An arginine, the only positively charged residue at the site, stood on a strand beside a glycine-rich stretch of the target, a fumarylacetoacetase-like C-terminal domain-containing protein from Sphaerotilaceae. The binder was a nanobody. Its complexes were modelled rather than observed, and every effect on binding came from scoring the predicted interface.

Target sequence: MTNTPSSSPADLGAALAEAWTTDALLDDSAWSLPGEAAAYVAQAELAKRLDWLSPGRVQFWKCGGSSREGALGSSPLPPQRAREVRGLRNGGDFSDVTLVGAEAEIALRLGQDVTPEMAAALVPGQAEHLIDAMCVAVEWLGSRWQRGLAADNHLRLADAQTHGALALGPWQAWKPGHDWANQPCELIVEGQTPMGGLGGHGLNDPAWVVAGWLQIATRGGLTVPAGSVVTTGSWRVATKLAKGATVTARYEGLGELVVRC

Starting nanobody, numbered sequentially: QVQLQESGGGLVQAGGSLRLSCAASGSTSSIDSMGWYRQAPGKQRELVAVIKDTSTYVADSVKGRFTISRDNAKNTVYLQMDSLRPEDTAVYYCNAEDKDDKALQYWGQGTQVTVSS

In silico complex, binder last:
Amino acid sequence: MTNTPSSSPADLGAALAEAWTTDALLDDSAWSLPGEAAAYVAQAELAKRLDWLSPGRVQFWKCGGSSREGALGSSPLPPQRAREVRGLRNGGDFSDVTLVGAEAEIALRLGQDVTPEMAAALVPGQAEHLIDAMCVAVEWLGSRWQRGLAADNHLRLADAQTHGALALGPWQAWKPGHDWANQPCELIVEGQTPMGGLGGHGLNDPAWVVAGWLQIATRGGLTVPAGSVVTTGSWRVATKLAKGATVTARYEGLGELVVRC
Amino acid sequence: QVQLQESGGGLVQAGGSLRLSCAASGSTSSIDSMGWYRQAPGKQRELVAVIKDTSTYVADSVKGRFTISRDNAKNTVYLQMDSLRPEDTAVYYCNAEDKDDKALQYWGQGTQVTVSS
């Protein structure tokens, strides 16, 4: 018998899938992944076991990065935790999910089917023509790790990059040529000082991720259907949420989304 | 670490003007944007104006009356408040956002603005 951490990505993916279903917390000292590639293997096993990517069904993803020169980070997301919100009493109450943070984001909707062959031909920053809609979104952060957001980076990546749930505001037409770098954005948590400013997207354009996202999403050989959604990374992040607090993501001129944890 | 020092608040008659100043010191190269919030009694703190490089935003409630500007040599941001109304009465807080940490903000201690009718 040994007390060394397990490093099997497949075993971790199975443990995460059970934790997602039971809402249990895993001991992050019991696990050690050797690198990012192993984390993505565990993430893929998690998604497979929970059937997040059934063929022919619209998919939900997160995909983002901190610079255009760096690699994108990504994860498939559970469809049953992605909710269209039309009010606090119409999809906006997430008190049934254990959450550790909130992120203001812009989500994009794919306007046509994208095959692996189409995705392979895409060039970074030149794929916005595939998007037909956008919305204000809140990505709720969650964790299956006892140390939550303080868990090791590779363990968090395996855990769907700390995903909890996705709130999607009303869809609106995609706006080509929008000045995202100077877009006013606020994240307002009831009982906390609001956060606001100009811009905040790590790539200065939510659509930057589209080519890389689709190349990742088609690597299993399946077409990504029209209607599939990617949330494109945080503009502002709030943690230490009080139960029952209202969270508002406001994008001046584009709309706002009001949700409750 | 960034320190923010506000000045310029006070009592003014309706229709009058005030100019608030906020001097930043410390690790000022870590600042992305600076701005002003205000908090009236019993209300949540609200965004008033922000400046980032040469771009500015001013809240609709004060648009046309308030102007934000910056003196880069002095690491100082100004809020020029004209045509003041009693509803502008609040504590005004200087704010700065960190360039790299999306959860990190810096705050001044606040300066009171009181607009009498």

In the starting model, the binder's CDR3 paired Glu97 with that arginine, Arg236. Its CDR2 covered the target's Asn182, Pro184 and Leu198, while framework residues met Glu186, Thr193 and Pro194. Each trial altered the best design so far.

The first trial combined K52P in CDR2 with E97Q in CDR3, and the predicted effect was strongly negative. Lys52 had packed against the target's Leu198 and hydrogen-bonded to its backbone, while Glu97 had formed the salt bridge to Arg236. Proline cannot donate a hydrogen bond and glutamine has no charge, so either could explain why no reliable complex emerged.

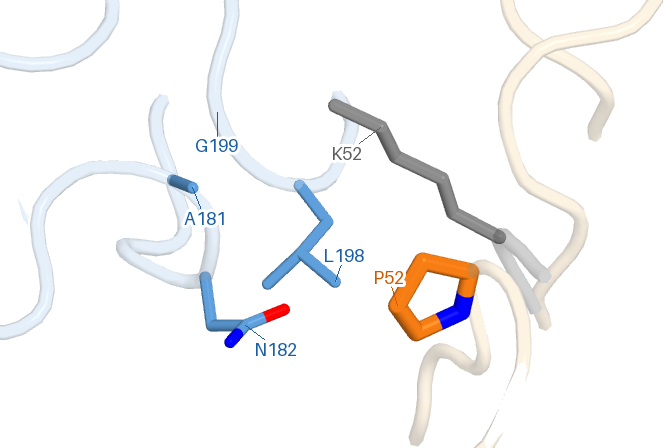
K52P near the target's Ala181, Asn182 and Leu198, with the old side chain gray, the new one orange and target residues blue. Only one of the repeated predictions is pictured each time, with dashes for its possible hydrogen bonds; the discussion ignores those that don't recur across predictions.

Q105K, in CDR3, was predicted to impair binding severely. Gln105 had rested on the target's Met195, and with lysine the model could not place the nanobody confidently. A charge may have been poorly tolerated against this nonpolar side chain.

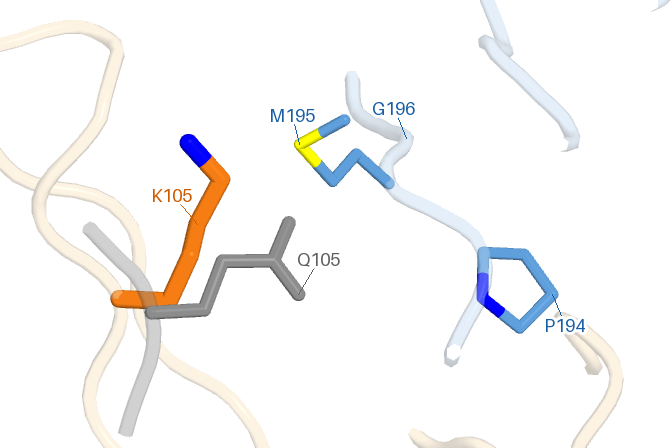
Q105K beside the target's Pro194, Met195 and Gly196.

T28I in CDR1 together with Y57F in CDR2 was far superior by the score, and both were carried forward. Neither residue at position 28 touched the target consistently. Phe57, lacking tyrosine's hydroxyl, still packed on the target's Pro184 and Glu252 but no longer on Leu198. Elsewhere, the binder's Trp107 reached Pro194 and its Lys102 settled against Arg236, despite their like charges. This trial alone could not apportion the credit.

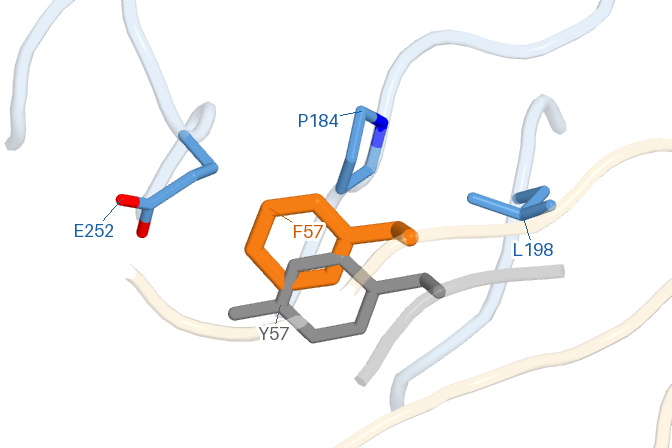
Y57F with the target's Pro184, Leu198 and Glu252.

Pairing K52L with F57N in CDR2 had a large negative predicted effect and left the binding mode uncertain. Lys52 had lain on the target's Leu198, and Phe57 on Pro184 and Glu252. Losing the broad aromatic face was a plausible cause, though the leucine could also have contributed.

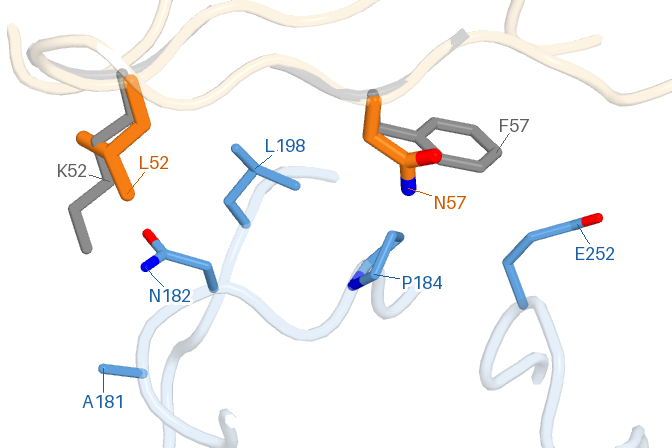
F57N and K52L, laid onto the earlier pose near the target's Pro184, Leu198 and Glu252.

K102D, in CDR3, was far inferior by the score. An acid might seem a better neighbor than lysine for the target's Arg236, yet no dependable pose was found. The packing of lysine's long chain probably mattered more than the repulsion.

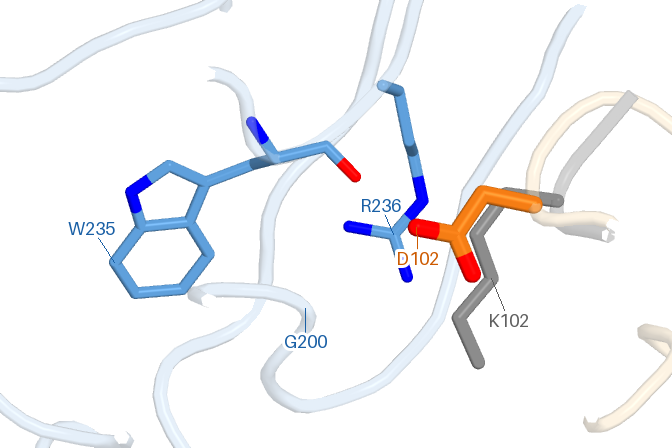
K102D, laid onto the earlier pose beside the target's Gly200, Trp235 and Arg236.

S33L in CDR1 and S55P in CDR2 were together predicted to impair binding greatly. Ser33 had only grazed the target's Gly197 and Leu198, whereas Ser55 had hydrogen-bonded to Asn182. The model settled on no clear arrangement, perhaps because leucine crowded the strand or because proline removed the hydroxyl and constrained the loop.

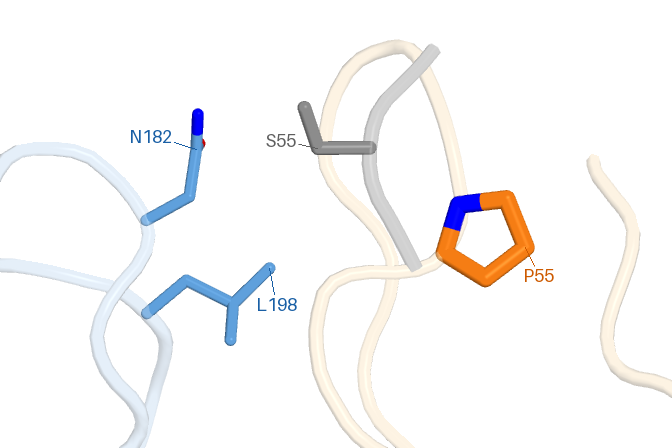
S55P, laid onto the earlier pose near the target's Asn182 and Leu198.

For the reversal F57Y, the predicted effect was strongly negative. Tyr57 regained the target's Leu198 and hydrogen-bonded to Glu252, but the binder's Lys102 left Arg236 and its Trp107 left Pro194. The hydroxyl may have shifted how the whole nanobody sat. Since Ile28 remained, this trial credited the earlier gain chiefly to Phe57.

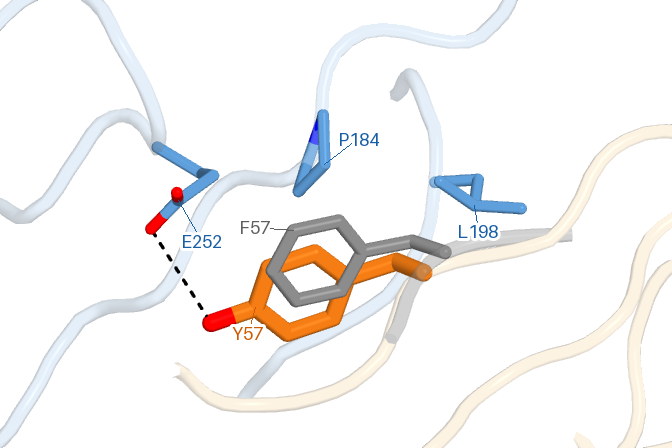
F57Y with the target's Pro184, Leu198 and Glu252.

D32N, in CDR1, was predicted to improve binding and was kept. Asp32 had scarcely reached the target's Leu198, but Asn32 hydrogen-bonded to its backbone, plausibly because an amide can donate a hydrogen bond where a carboxylate cannot. The binder's Tyr37, Lys52 and Lys102 also gained bonds to the backbone of Gly196, Ala181 and Ser234, respectively.

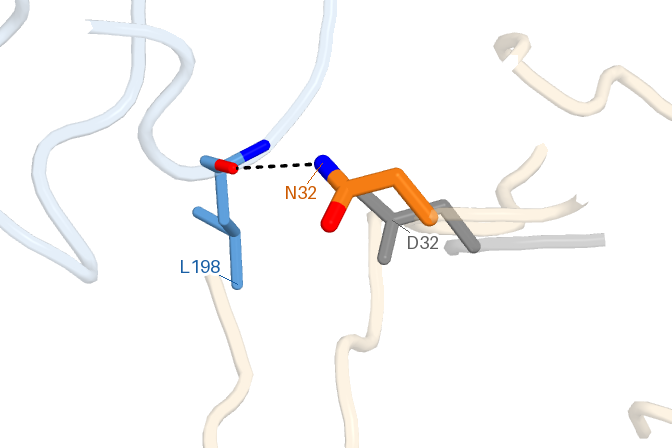
D32N beside the target's Leu198.

The K102P variant was inferior by the score. Lys102 had stretched along the target from Ser234 to Val237, bonding to the backbone of both. Proline, short and without a backbone NH, kept only the packing on Arg236. The binder's Asn32, Tyr37 and Gln105 lost bonds to the target backbone too, suggesting that the lysine helped seat the wider interface.

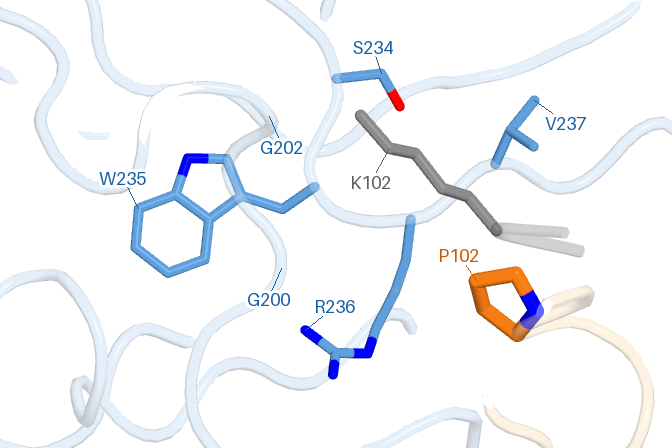
K102P beside the target's Ser234, Trp235, Arg236 and Val237.

F57R with Q105H was predicted to impair binding. Arg57 preserved the packing on the target's Pro184 and Glu252 and added a salt bridge to the latter. His105 stayed on Met195 but lacked glutamine's bond to the Gly196 backbone, and the binder's Lys102 slipped off Ser234. The new ion pair apparently did not compensate, although neither substitution could be blamed alone.

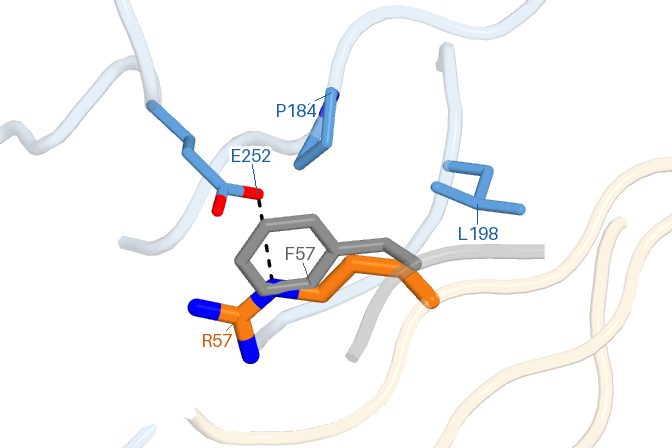
F57R with the target's Pro184, Leu198 and Glu252.

The predicted effect of S55Y plus E97W was negative. Tyr55 packed on the target's Asn182 and Leu198, and Trp97 on Gly199, Gly200 and Arg236. This added bulk came at the expense of the serine's hydrogen bond and the glutamate's salt bridge, and either loss could have outweighed it.

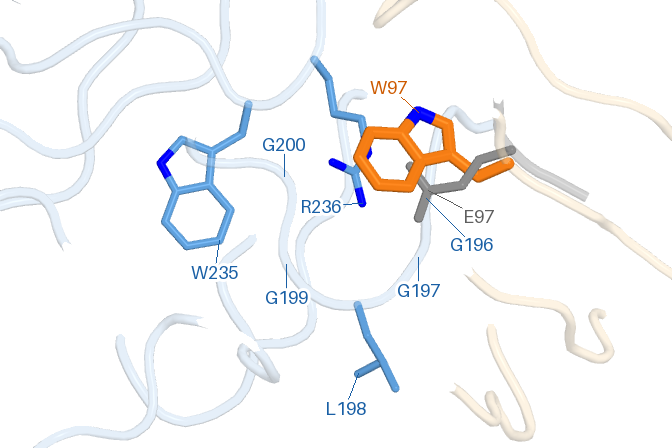
E97W near the target's Gly199, Gly200 and Arg236.

E97D was superior by the score and joined the best design so far. Shorter by one methylene, Asp97 retained the salt bridge to the target's Arg236 and also packed on Gly196, perhaps allowing a closer fit to the strand. The binder's Ser33 gained a hydrogen bond to the Leu198 backbone, and its Tyr37 switched from the Gly196 backbone to Glu186.

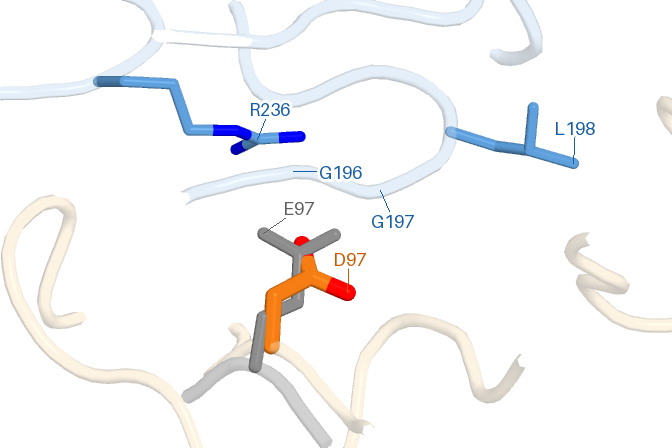
E97D with the target's Gly196, Gly197 and Arg236.

T56N in CDR2, combined with D97K, was predicted to impair binding severely, and no convincing complex formed in the model. Thr56 had made only marginal contact with the target's Leu198. The likelier cause was therefore Lys97, which replaced the acidic partner of Arg236 with a positive charge.

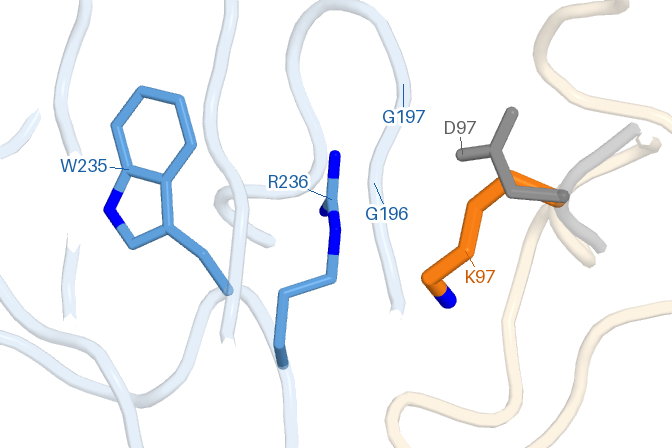
D97K near the target's Gly196, Trp235 and Arg236.

K52V had a negative predicted effect. Valine still packed on the target's Leu198 but could not reproduce lysine's hydrogen bond to the Ala181 backbone. Position 52 thus seemed to benefit from a polar tip as well as a nonpolar stem.

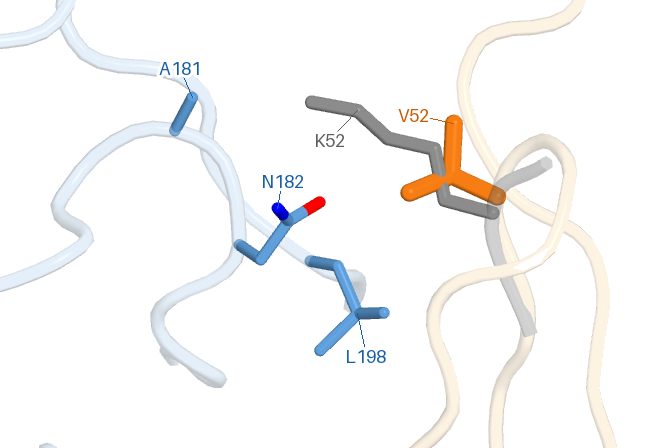
K52V with the target's Ala181, Asn182 and Leu198.

F57D together with A103G in CDR3 was far inferior by the score and gave no trustworthy pose. Ala103 had merely brushed the target's Met195 and Val237. Aspartate removed the ring from Pro184 and would have put an acid near Glu252, a probable penalty, though glycine might also have loosened the loop.

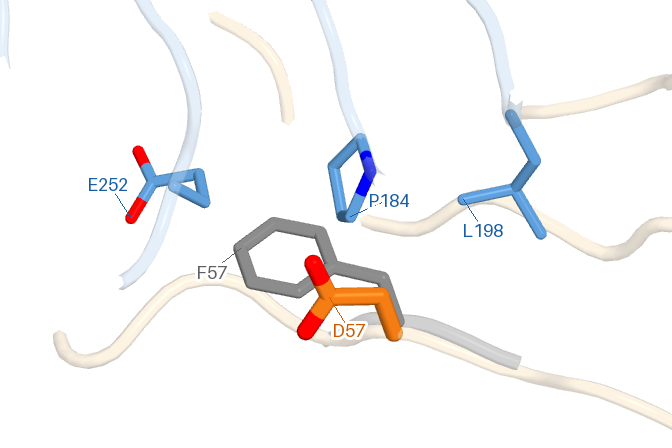
F57D, laid onto the earlier pose near the target's Pro184, Leu198 and Glu252.

S55L was predicted to impair binding. Leucine touched the target's Asn182 without serine's hydrogen bond, and the binder's Lys52 lost its bond to the Ala181 backbone. A small polar side chain appeared to suit this loop better.

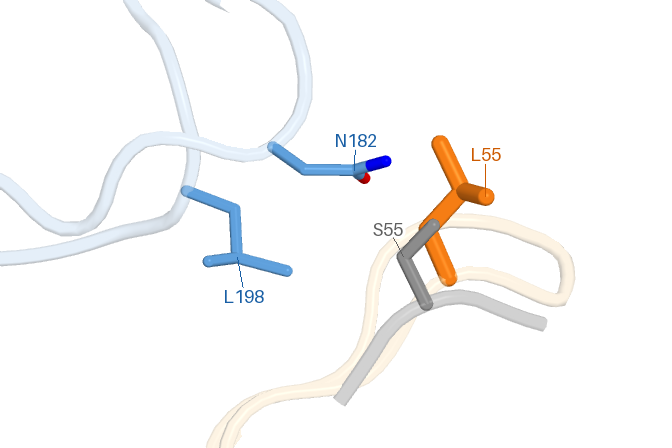
S55L beside the target's Asn182 and Leu198.

The best design overall carried T28I, D32N, Y57F and E97D. It was far superior to the start by the score, and its interface was predicted with confidence.

Final sequence: QVQLQESGGGLVQAGGSLRLSCAASGSISSINSMGWYRQAPGKQRELVAVIKDTSTFVADSVKGRFTISRDNAKNTVYLQMDSLRPEDTAVYYCNADDKDDKALQYWGQGTQVTVSS

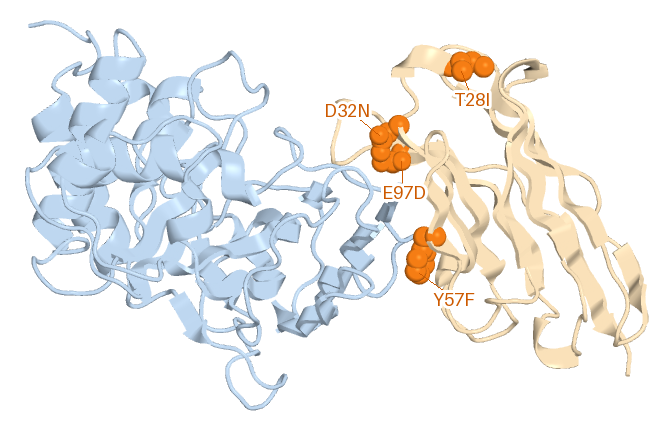
The final complex, with the target pale blue, the binder pale orange and the side chains that differ from the start as orange spheres.

The predictions favored a binder that combined a few well-placed side chains with hydrogen bonds to the target's exposed backbone. Position 57 did best with phenylalanine against Pro184 and Glu252, and position 97 with a short acid facing Arg236. The binder's Lys102 supplied a long chain along Ser234 to Val237. Asn32, Ser33, Lys52 and Gln105 bonded to the backbone at Leu198, Ala181 and Gly196, while the small Ser55 engaged Asn182. The framework residues Tyr37, Arg45, Leu47 and Trp107 covered Glu186, Thr193 and Pro194, but were never varied.

The predictions disfavored tyrosine at binder position 57, lysine at 105, aspartate or proline at 102, and nonpolar replacements for the hydrogen-bonding residues at 52 and 55. Removing the acid at 97 or the ring at 57 also fared poorly, though only ever alongside a second substitution.